The target was peptidylprolyl isomerase from Acinetobacter.

Target sequence: MNEDFFKRNTSKLGISTLSSGIQYEILESGLGGIPNNQHKIHFSYTVRNLDYSTRIEMAEKEVNLSDLNEPMIEAIKTMKKTGKSRFFIPASKASNFDKLDKNIPSNIPLIIDIHLHSFL

Starting antibody Fv, numbered sequentially along each chain: VH: EVQLVQSGAEVKKPGESLKISCKGSGYRFTDYYIGWVRQMPGKGLEWMGDIDPSDGGTTYSEKFKVQVTISADKSISTAYLQWSSLKASDTAMYYCARSYPSNDPGVRGIIDYWGQGTLVTVSS VL: DIVMTQTPLSLSVTPGQPASISCRSSQSLLLNDVDTLLHWYLQKPGQSPQLLIYKGEFRFSGVPDRFSGSGSGTDFTLKISRVEAEDVGVYYCSQSLQAPVTFGQGTKVEIK

Co-folded model of the target and the binder:
Amino acid sequence: MNEDFFKRNTSKLGISTLSSGIQYEILESGLGGIPNNQHKIHFSYTVRNLDYSTRIEMAEKEVNLSDLNEPMIEAIKTMKKTGKSRFFIPASKASNFDKLDKNIPSNIPLIIDIHLHSFL
Amino acid sequence: EVQLVQSGAEVKKPGESLKISCKGSGYRFTDYYIGWVRQMPGKGLEWMGDIDPSDGGTTYSEKFKVQVTISADKSISTAYLQWSSLKASDTAMYYCARSYPSNDPGVRGIIDYWGQGTLVTVSS
Amino acid sequence: DIVMTQTPLSLSVTPGQPASISCRSSQSLLLNDVDTLLHWYLQKPGQSPQLLIYKGEFRFSGVPDRFSGSGSGTDFTLKISRVEAEDVGVYYCSQSLQAPVTFGQGTKVEIK
Repeated sequence: MNEDFFKRNTSKLGISTLSSGIQYEILESGLGGIPNNQHKIHFSYTVRNLDYSTRIEMAEKEVNLSDLNEPMIEAIKTMKKTGKSRFFIPASKASNFDKLDKNIPSNIPLIIDIHLHSFL
Repeated sequence: EVQLVQSGAEVKKPGESLKISCKGSGYRFTDYYIGWVRQMPGKGLEWMGDIDPSDGGTTYSEKFKVQVTISADKSISTAYLQWSSLKASDTAMYYCARSYPSNDPGVRGIIDYWGQGTLVTVSS
Repeated sequence: DIVMTQTPLSLSVTPGQPASISCRSSQSLLLNDVDTLLHWYLQKPGQSPQLLIYKGEFRFSGVPDRFSGSGSGTDFTLKISRVEAEDVGVYYCSQSLQAPVTFGQGTKVEIK
């Protein structure tokens, strides 16, 4: 079951858990600051299933941070500029992914790798 | 295999400078912090500060921030602890330690591996 | 700074008997209502410290299952179900919730 994945995942050394229940691993530390809701961000992402198979890749995208769905806003606010992180989003928190890309399903568990290139 | 190998023991006089090293191997050096921990003879462990080797960003314990300098050279996977003017009270064992990064301000990751230690003796 | 207080500071244990070490923090070590940033280390005689238990309860790779961690908030316990000769040394609890990272005073465990 998907709940077993998240229970086992939180016991890994590099995993941090947000109050929402979203878990993450820093893959590459970033440099500099963390974005806020006033920023326009430049990022890349890969959406994956829990078996790590790829669903969607976005090479580069620019948007206002406040225009993203809540789980993406929460995720990106944990990141430093230039950083790479892997996010583990439980189904209950995987809301409104159609705002990010119409081909990303909502309300299923997702793994999302994010590379935050820059922000203004 | 993750290893942190420190430079050898040092015997110094008060007022002398010193730079000790910690070389990491078996992992990508820039992905983890390197911290320094002091253990005075017969005493417990004191965290002195750490460095993010990817950008050189440092955090110091207030007790140590004017007494030592922490630095790194990521091209050779090496972190350093440096004194400009040693005191007899600096006599201690010094460990480097690897910890997981955190972007949460003030939070530190788990220390999973330690160097073998560098004994520094400062005597007149 | 978060103060970490260990009790007892010294233990003398008959081989094969259990041991229990307490650690208390001056404030809660719970991050985001989920992650307990309390860790246990062992420094064997003449050696550097080594990680035993992280996040209050999880054994690091290679640590025998006779070691267990428990507790929450500000009160934590390390238990050794049956002490062996190789378990002698000084045990430290540590918090990583807030820099500076701080350690307990240490608990020296000896075999009698």

All structures and binding outcomes described here were computed, and none was measured.

## Round 1: heavy-chain G57E and S102T

Heavy-chain G57E in CDR-H2 and S102T in CDR-H3 together gave a better predicted binder, which became the running best. Position 57 had no lasting contact before or after, and T102 only grazed target I26, as the serine had. Elsewhere, heavy-chain S54 gained a hydrogen bond to the backbone of target G30. The loops may have settled differently, but the contacts did not show which edit helped.

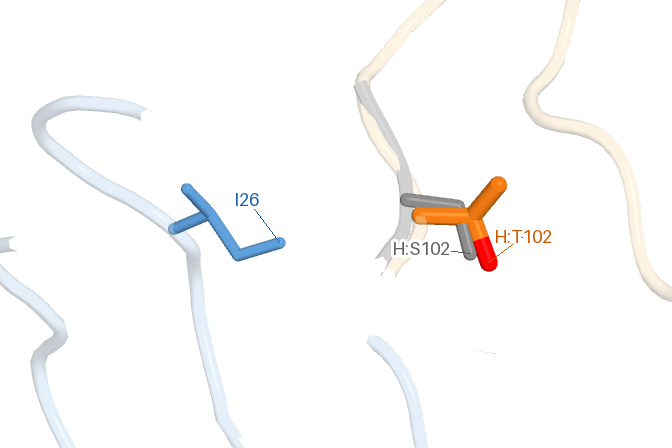
Heavy-chain S102T beside target I26, with the old side chain in gray, the new one in orange and the target in blue. These views use one predicted model apiece and draw its polar contacts as dashes; the text goes by what most predictions agree on, which may be fewer bonds.

## Round 2: heavy-chain D55H and N103D

Heavy-chain D55H in CDR-H2 with N103D in CDR-H3 was computed to be strongly unfavorable, and both edits were dropped. D55 had formed a salt bridge with target K80, while N103 had rested against target T78 and hydrogen-bonded to its backbone. The variant could not be placed reliably, so its contacts were unknown. Either edit could have been responsible, since histidine removes the negative charge facing the lysine, and aspartate cannot donate a hydrogen bond as asparagine can.

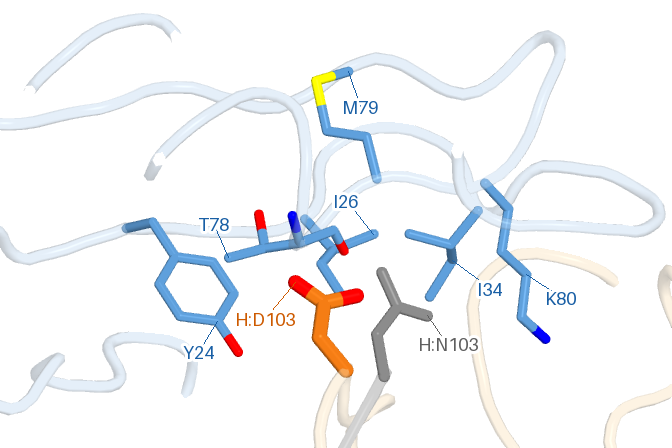
Heavy-chain N103D, laid onto the earlier pose, with target Y24, I26, I34, T78, M79 and K80.

## Round 3: heavy-chain R28T and S54A

Heavy-chain R28T in CDR-H1 and S54A in CDR-H2 left predicted binding about the same, and neither was kept. Threonine gave up the arginine's packing and salt bridge with target E28. Alanine lost the hydrogen bond to the target G30 backbone and merely brushed target L31. Both polar contacts appeared dispensable, perhaps because water could replace them at little cost.

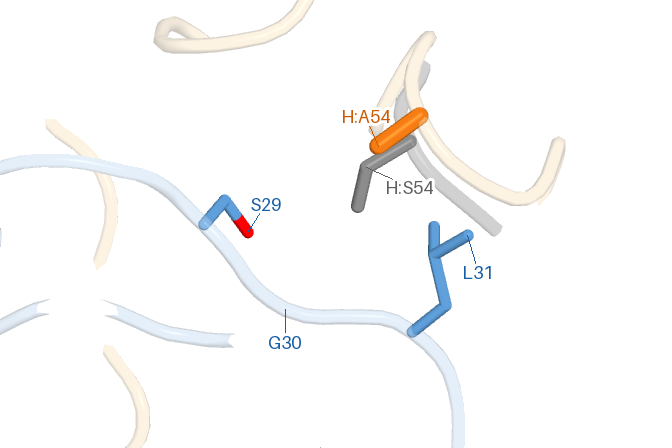
Heavy-chain S54A with target S29, G30 and L31.

## Round 4: light-chain L31V

With light-chain L31V in CDR-L1, the design was expected to be a stronger binder, and the edit was carried forward. Leucine had made no persistent contact, whereas the shorter, beta-branched valine sat against target T17. Neighboring light-chain N32 exchanged its hydrogen bond to the target T17 backbone for one to the S19 backbone, and its packing moved from target L18 and S19 to G21. Heavy-chain T102 also gained a hydrogen bond to target Y24. The benefit may have come from this rearrangement as much as from the valine's own contact.

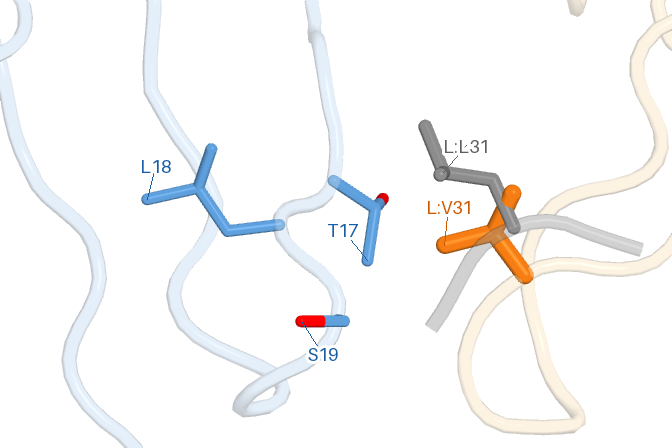
Light-chain L31V, with the old binder laid onto the new pose, beside target T17, L18 and S19.

## Round 5: heavy-chain Y100W and light-chain K55S

Combining heavy-chain Y100W in CDR-H3 with light-chain K55S in CDR-L2 produced a far poorer predicted binder, so the running best stood. Y100 had lain against target L13 and G14. K55 had packed against target T10 and hydrogen-bonded to the backbone at T10 and I15. No dependable pose emerged for the variant. Tryptophan may have been too bulky, or serine too short to reach that backbone, but the two effects were not separated.

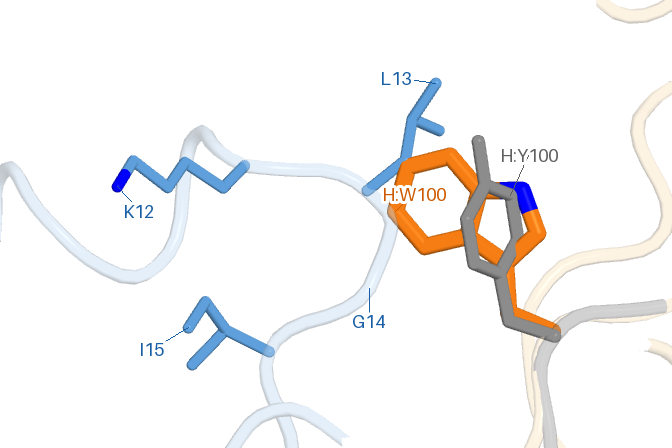
Heavy-chain Y100W, laid onto the earlier pose, with target K12, L13, G14 and I15.

## Round 6: light-chain Y54E

The framework edit light-chain Y54E was computed to be highly unfavorable and was discarded. The tyrosine had covered target S11 and L13 while hydrogen-bonding to the S11 backbone, and with glutamate the binding mode became uncertain. Because this edit stood alone, it tied the loss to this position. A likely reason was that a charged carboxylate made a poor substitute for an aromatic ring beside a leucine.

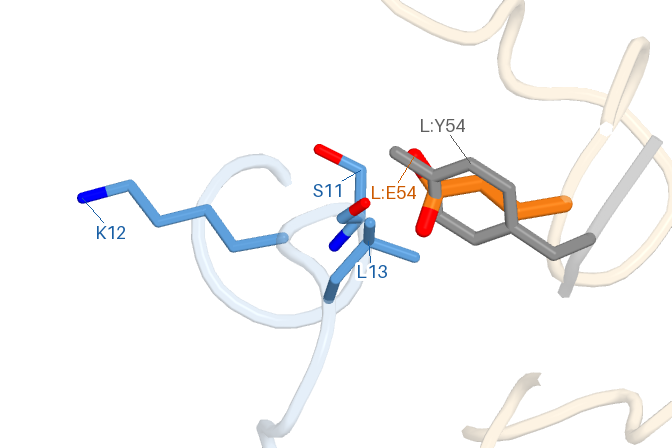
Light-chain Y54E with target S11, K12 and L13.

## Round 7: heavy-chain R28S and I110L

Heavy-chain R28S in CDR-H1 and I110L in CDR-H3 were expected to make a much weaker binder and were not retained. R28 had paired with target E28, and I110 had packed against target L13. The variant's placement was too uncertain to assign new contacts. Since losing the R28 salt bridge had been tolerated in round 3, suspicion fell on I110L, whose different branching might have spoiled the fit against L13. That remained an inference, as neither edit was tried alone.

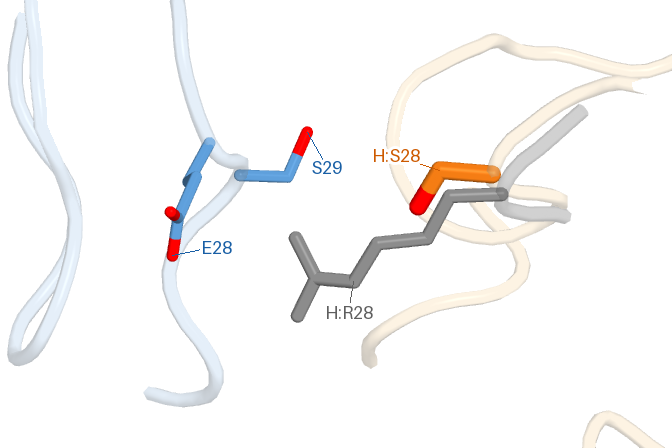
Heavy-chain R28S, laid onto the earlier pose, with target E28 and S29.

## Round 8: heavy-chain S54A

On its own, heavy-chain S54A in CDR-H2 was computed to be roughly neutral, and serine stayed. Hydrogen bonds to target K80 and the G30 backbone gave way to glancing contact with target S29, G30 and L31. Heavy-chain D31 also lost its bond to the target S29 backbone. In possible compensation, heavy-chain D52 gained a hydrogen bond to target S29, and heavy-chain E57 formed a salt bridge with target K80.

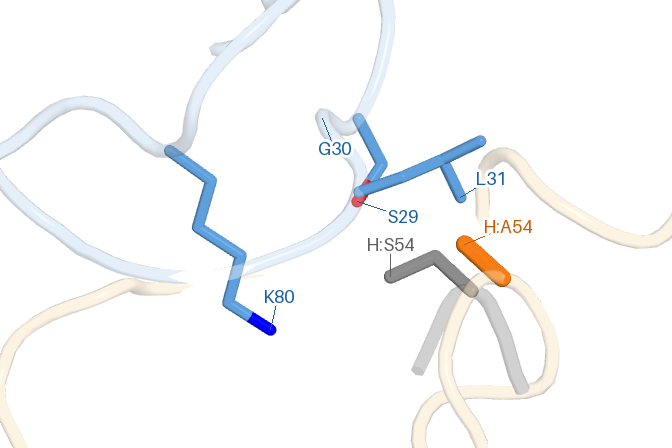
Heavy-chain S54A with target S29, G30, L31 and K80.

## Round 9: heavy-chain D31S and D104I

Heavy-chain D31S in CDR-H1 and D104I in CDR-H3 were jointly computed to be favorable, and both entered the running best. Position 31 lost its hydrogen bond to the target S29 backbone. At 104, an aspartate against target L18 became an isoleucine against target Y24, plausibly a better match for these largely nonpolar side chains.

Heavy-chain D52 gained a hydrogen bond to target S29, and heavy-chain D55 gained packing with target L31 and a bond to the G32 backbone. Meanwhile, heavy-chain S54 lost its bond to target K80, and heavy-chain T102 and the N103 backbone each lost one to target Y24. With so much shifting, neither edit could take sole credit.

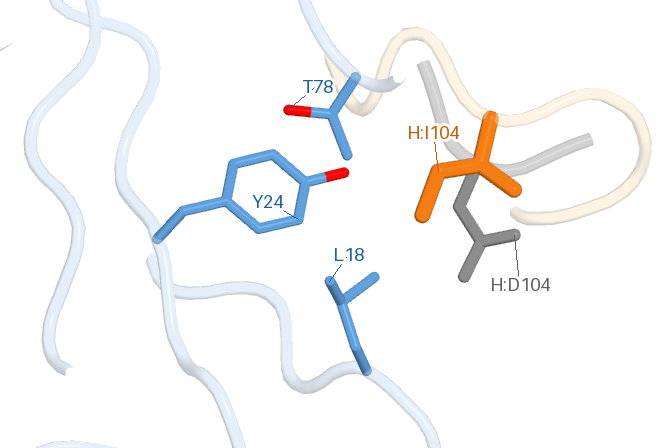
Heavy-chain D104I with target L18, Y24 and T78.

## Round 10: heavy-chain T102F and light-chain F58S

Heavy-chain T102F in CDR-H3 with light-chain F58S in CDR-L2 yielded a much poorer predicted binder, which was set aside. The T102 backbone had hydrogen-bonded to target Y24, whereas F102 lay against target S16. At light-chain 58, aromatic packing against target S11 became a hydrogen bond to its backbone.

Heavy-chain D52 lost its bond to target S29, and D55 lost its hold on target L31 and G32. New contacts from heavy-chain S31 to target S29, and from light-chain N32 to target T17 and L18, evidently did not compensate. Either the added ring or the removed one might have disturbed the fit.

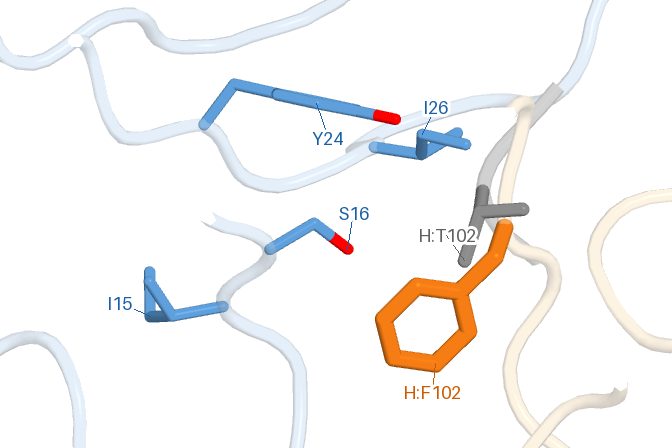
Heavy-chain T102F with target I15, S16, Y24 and I26.

## Round 11: light-chain V31L and D33N

Light-chain V31L and D33N in CDR-L1 made little difference to predicted binding and were not adopted. Restoring leucine removed the contact with target T17, while position 33 had no stable contact in either form. Light-chain N32 returned from target S19 and G21 to T17 and L18. Heavy-chain I104 left target Y24, and heavy-chain S31 gained a hydrogen bond to the target L27 backbone. The valine's earlier advantage may have depended on its surroundings or been offset by D33N.

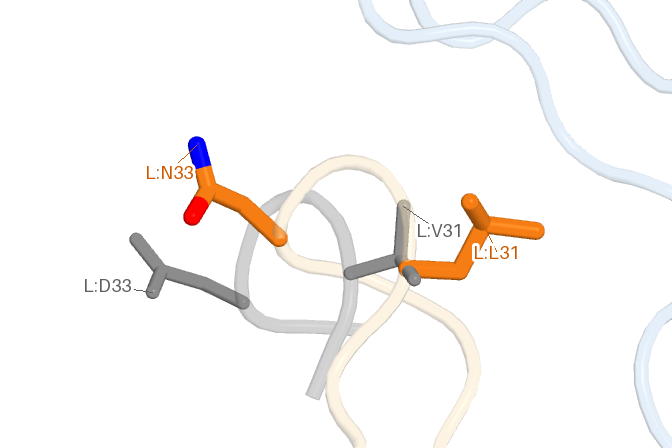
Light-chain V31L and D33N, with the old binder laid onto the new pose and no target residue close enough to draw.

## Round 12: light-chain Y54W and F60W

With light-chain Y54W in the framework and F60W in CDR-L2, the design was expected to be a far weaker binder, and both edits were rejected. The original rings had both contacted target L13, and Y54 had also packed against target S11 and bonded to its backbone. The variant had no trustworthy pose. Aromatic character alone seemed insufficient here, possibly because the larger indoles crowded the site.

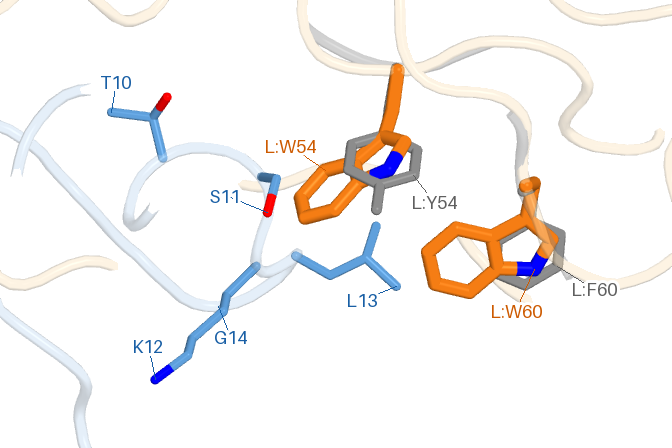
Light-chain Y54W and F60W, laid onto the earlier pose, with target T10, S11, K12, L13 and G14.

## Round 13: heavy-chain G56S

Heavy-chain G56S in CDR-H2 was computed to be essentially neutral, so glycine remained. Neither residue engaged the target consistently, suggesting that the loop could accept a small side chain without gaining from it.

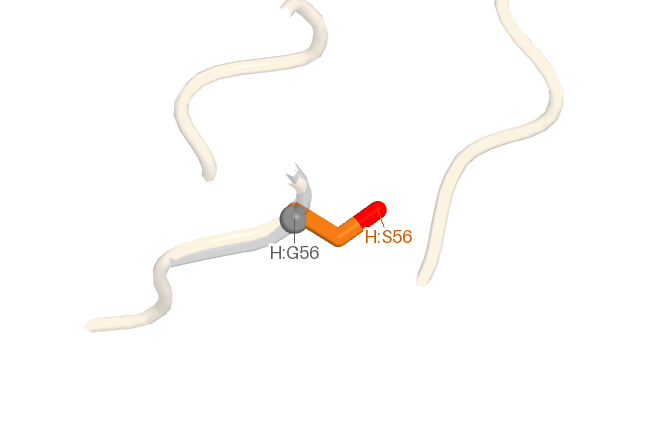
Heavy-chain G56S, with no target residue near enough to draw.

## Round 14: heavy-chain S54A

Heavy-chain S54A, tried on the updated running best, left predicted binding about level and was not carried forward. The CDR-H2 hydrogen bond to the target G30 backbone was again replaced by faint contact with target S29, G30 and L31. Although that bond kept appearing with serine, it seemed to contribute little.

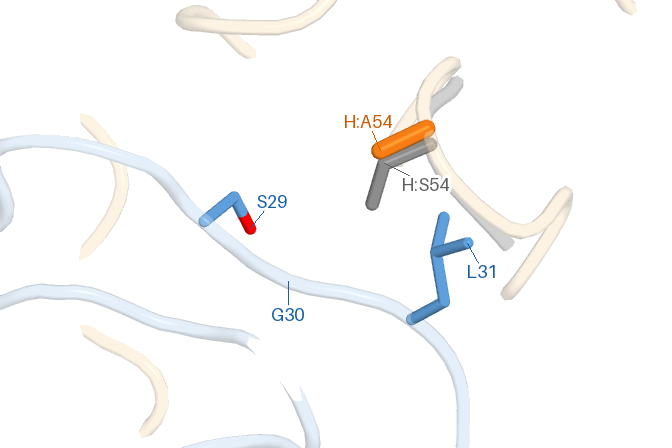
Heavy-chain S54A beside target S29, G30 and L31.

## Round 15: heavy-chain S99E

Heavy-chain S99E in CDR-H3 gave a comparable predicted binder, leaving the running best unchanged. Despite adjoining heavy-chain Y100, neither serine nor glutamate held a contact with the target, which may explain why the added charge mattered so little.

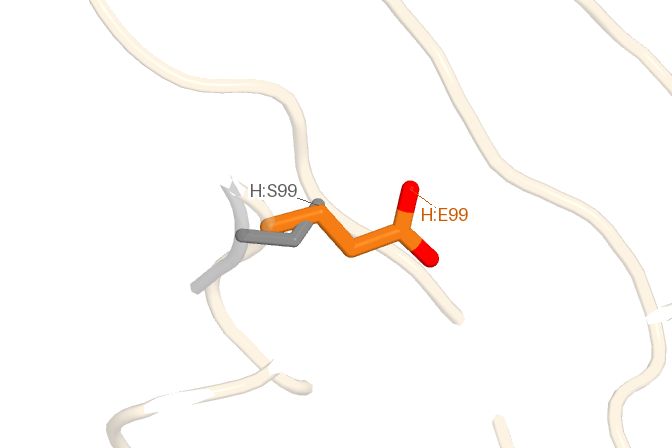
Heavy-chain S99E, with no target residue close enough to show.

## The final design and what the predictions favored

The overall best was the round 9 design, carrying heavy-chain D31S, G57E, S102T and D104I and light-chain L31V. It was a far better predicted binder than the start, with a confidently modelled interface.

Final sequence: VH: EVQLVQSGAEVKKPGESLKISCKGSGYRFTSYYIGWVRQMPGKGLEWMGDIDPSDGETTYSEKFKVQVTISADKSISTAYLQWSSLKASDTAMYYCARSYPTNIPGVRGIIDYWGQGTLVTVSS VL: DIVMTQTPLSLSVTPGQPASISCRSSQSLLVNDVDTLLHWYLQKPGQSPQLLIYKGEFRFSGVPDRFSGSGSGTDFTLKISRVEAEDVGVYYCSQSLQAPVTFGQGTKVEIK

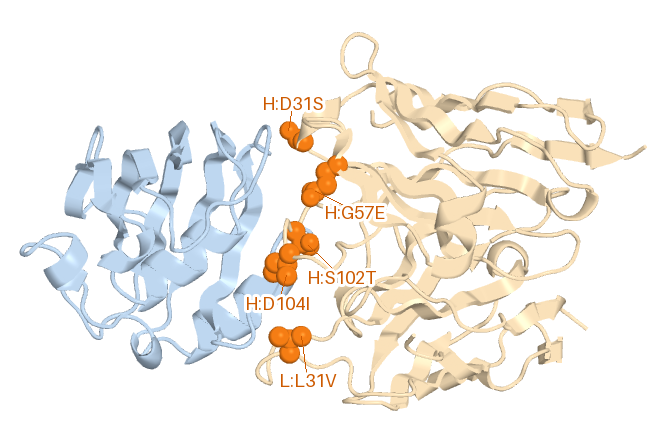
The final complex, with the target in pale blue, the binder in pale orange and side chains that differ from the start as orange spheres.

The predictions favored a close hydrophobic fit around target L13, supplied by heavy-chain Y100 and I110 and light-chain Y54 and F60. Beside these, light-chain F58 laid a ring against target S11, and the long light-chain K55 donated hydrogen bonds to the target backbone. Within this group, only Y54 was tested alone.

Near target K80, they favored acidic side chains at heavy-chain 52, 55 and 57, with a neutral amide at heavy-chain 103 bonding to the target T78 backbone. Aliphatic contacts added to the interface: heavy-chain P101 against target I26, heavy-chain I104 against target Y24 and, less decisively, light-chain V31 against target T17. Polar light-chain N32 and D35 bonded to target S19 and T17, while heavy-chain 102 stayed compact.

The edits to avoid were a negative charge at light-chain 54 and, on the evidence of paired edits, larger rings or altered branching around target L13, bulk at heavy-chain 102, serine at light-chain 55 or 58, and disruption of the partners of target K80 and T78. The hydroxyl of heavy-chain S54 appeared optional, and the edits tried at heavy-chain 56 and 99 offered no predicted gain.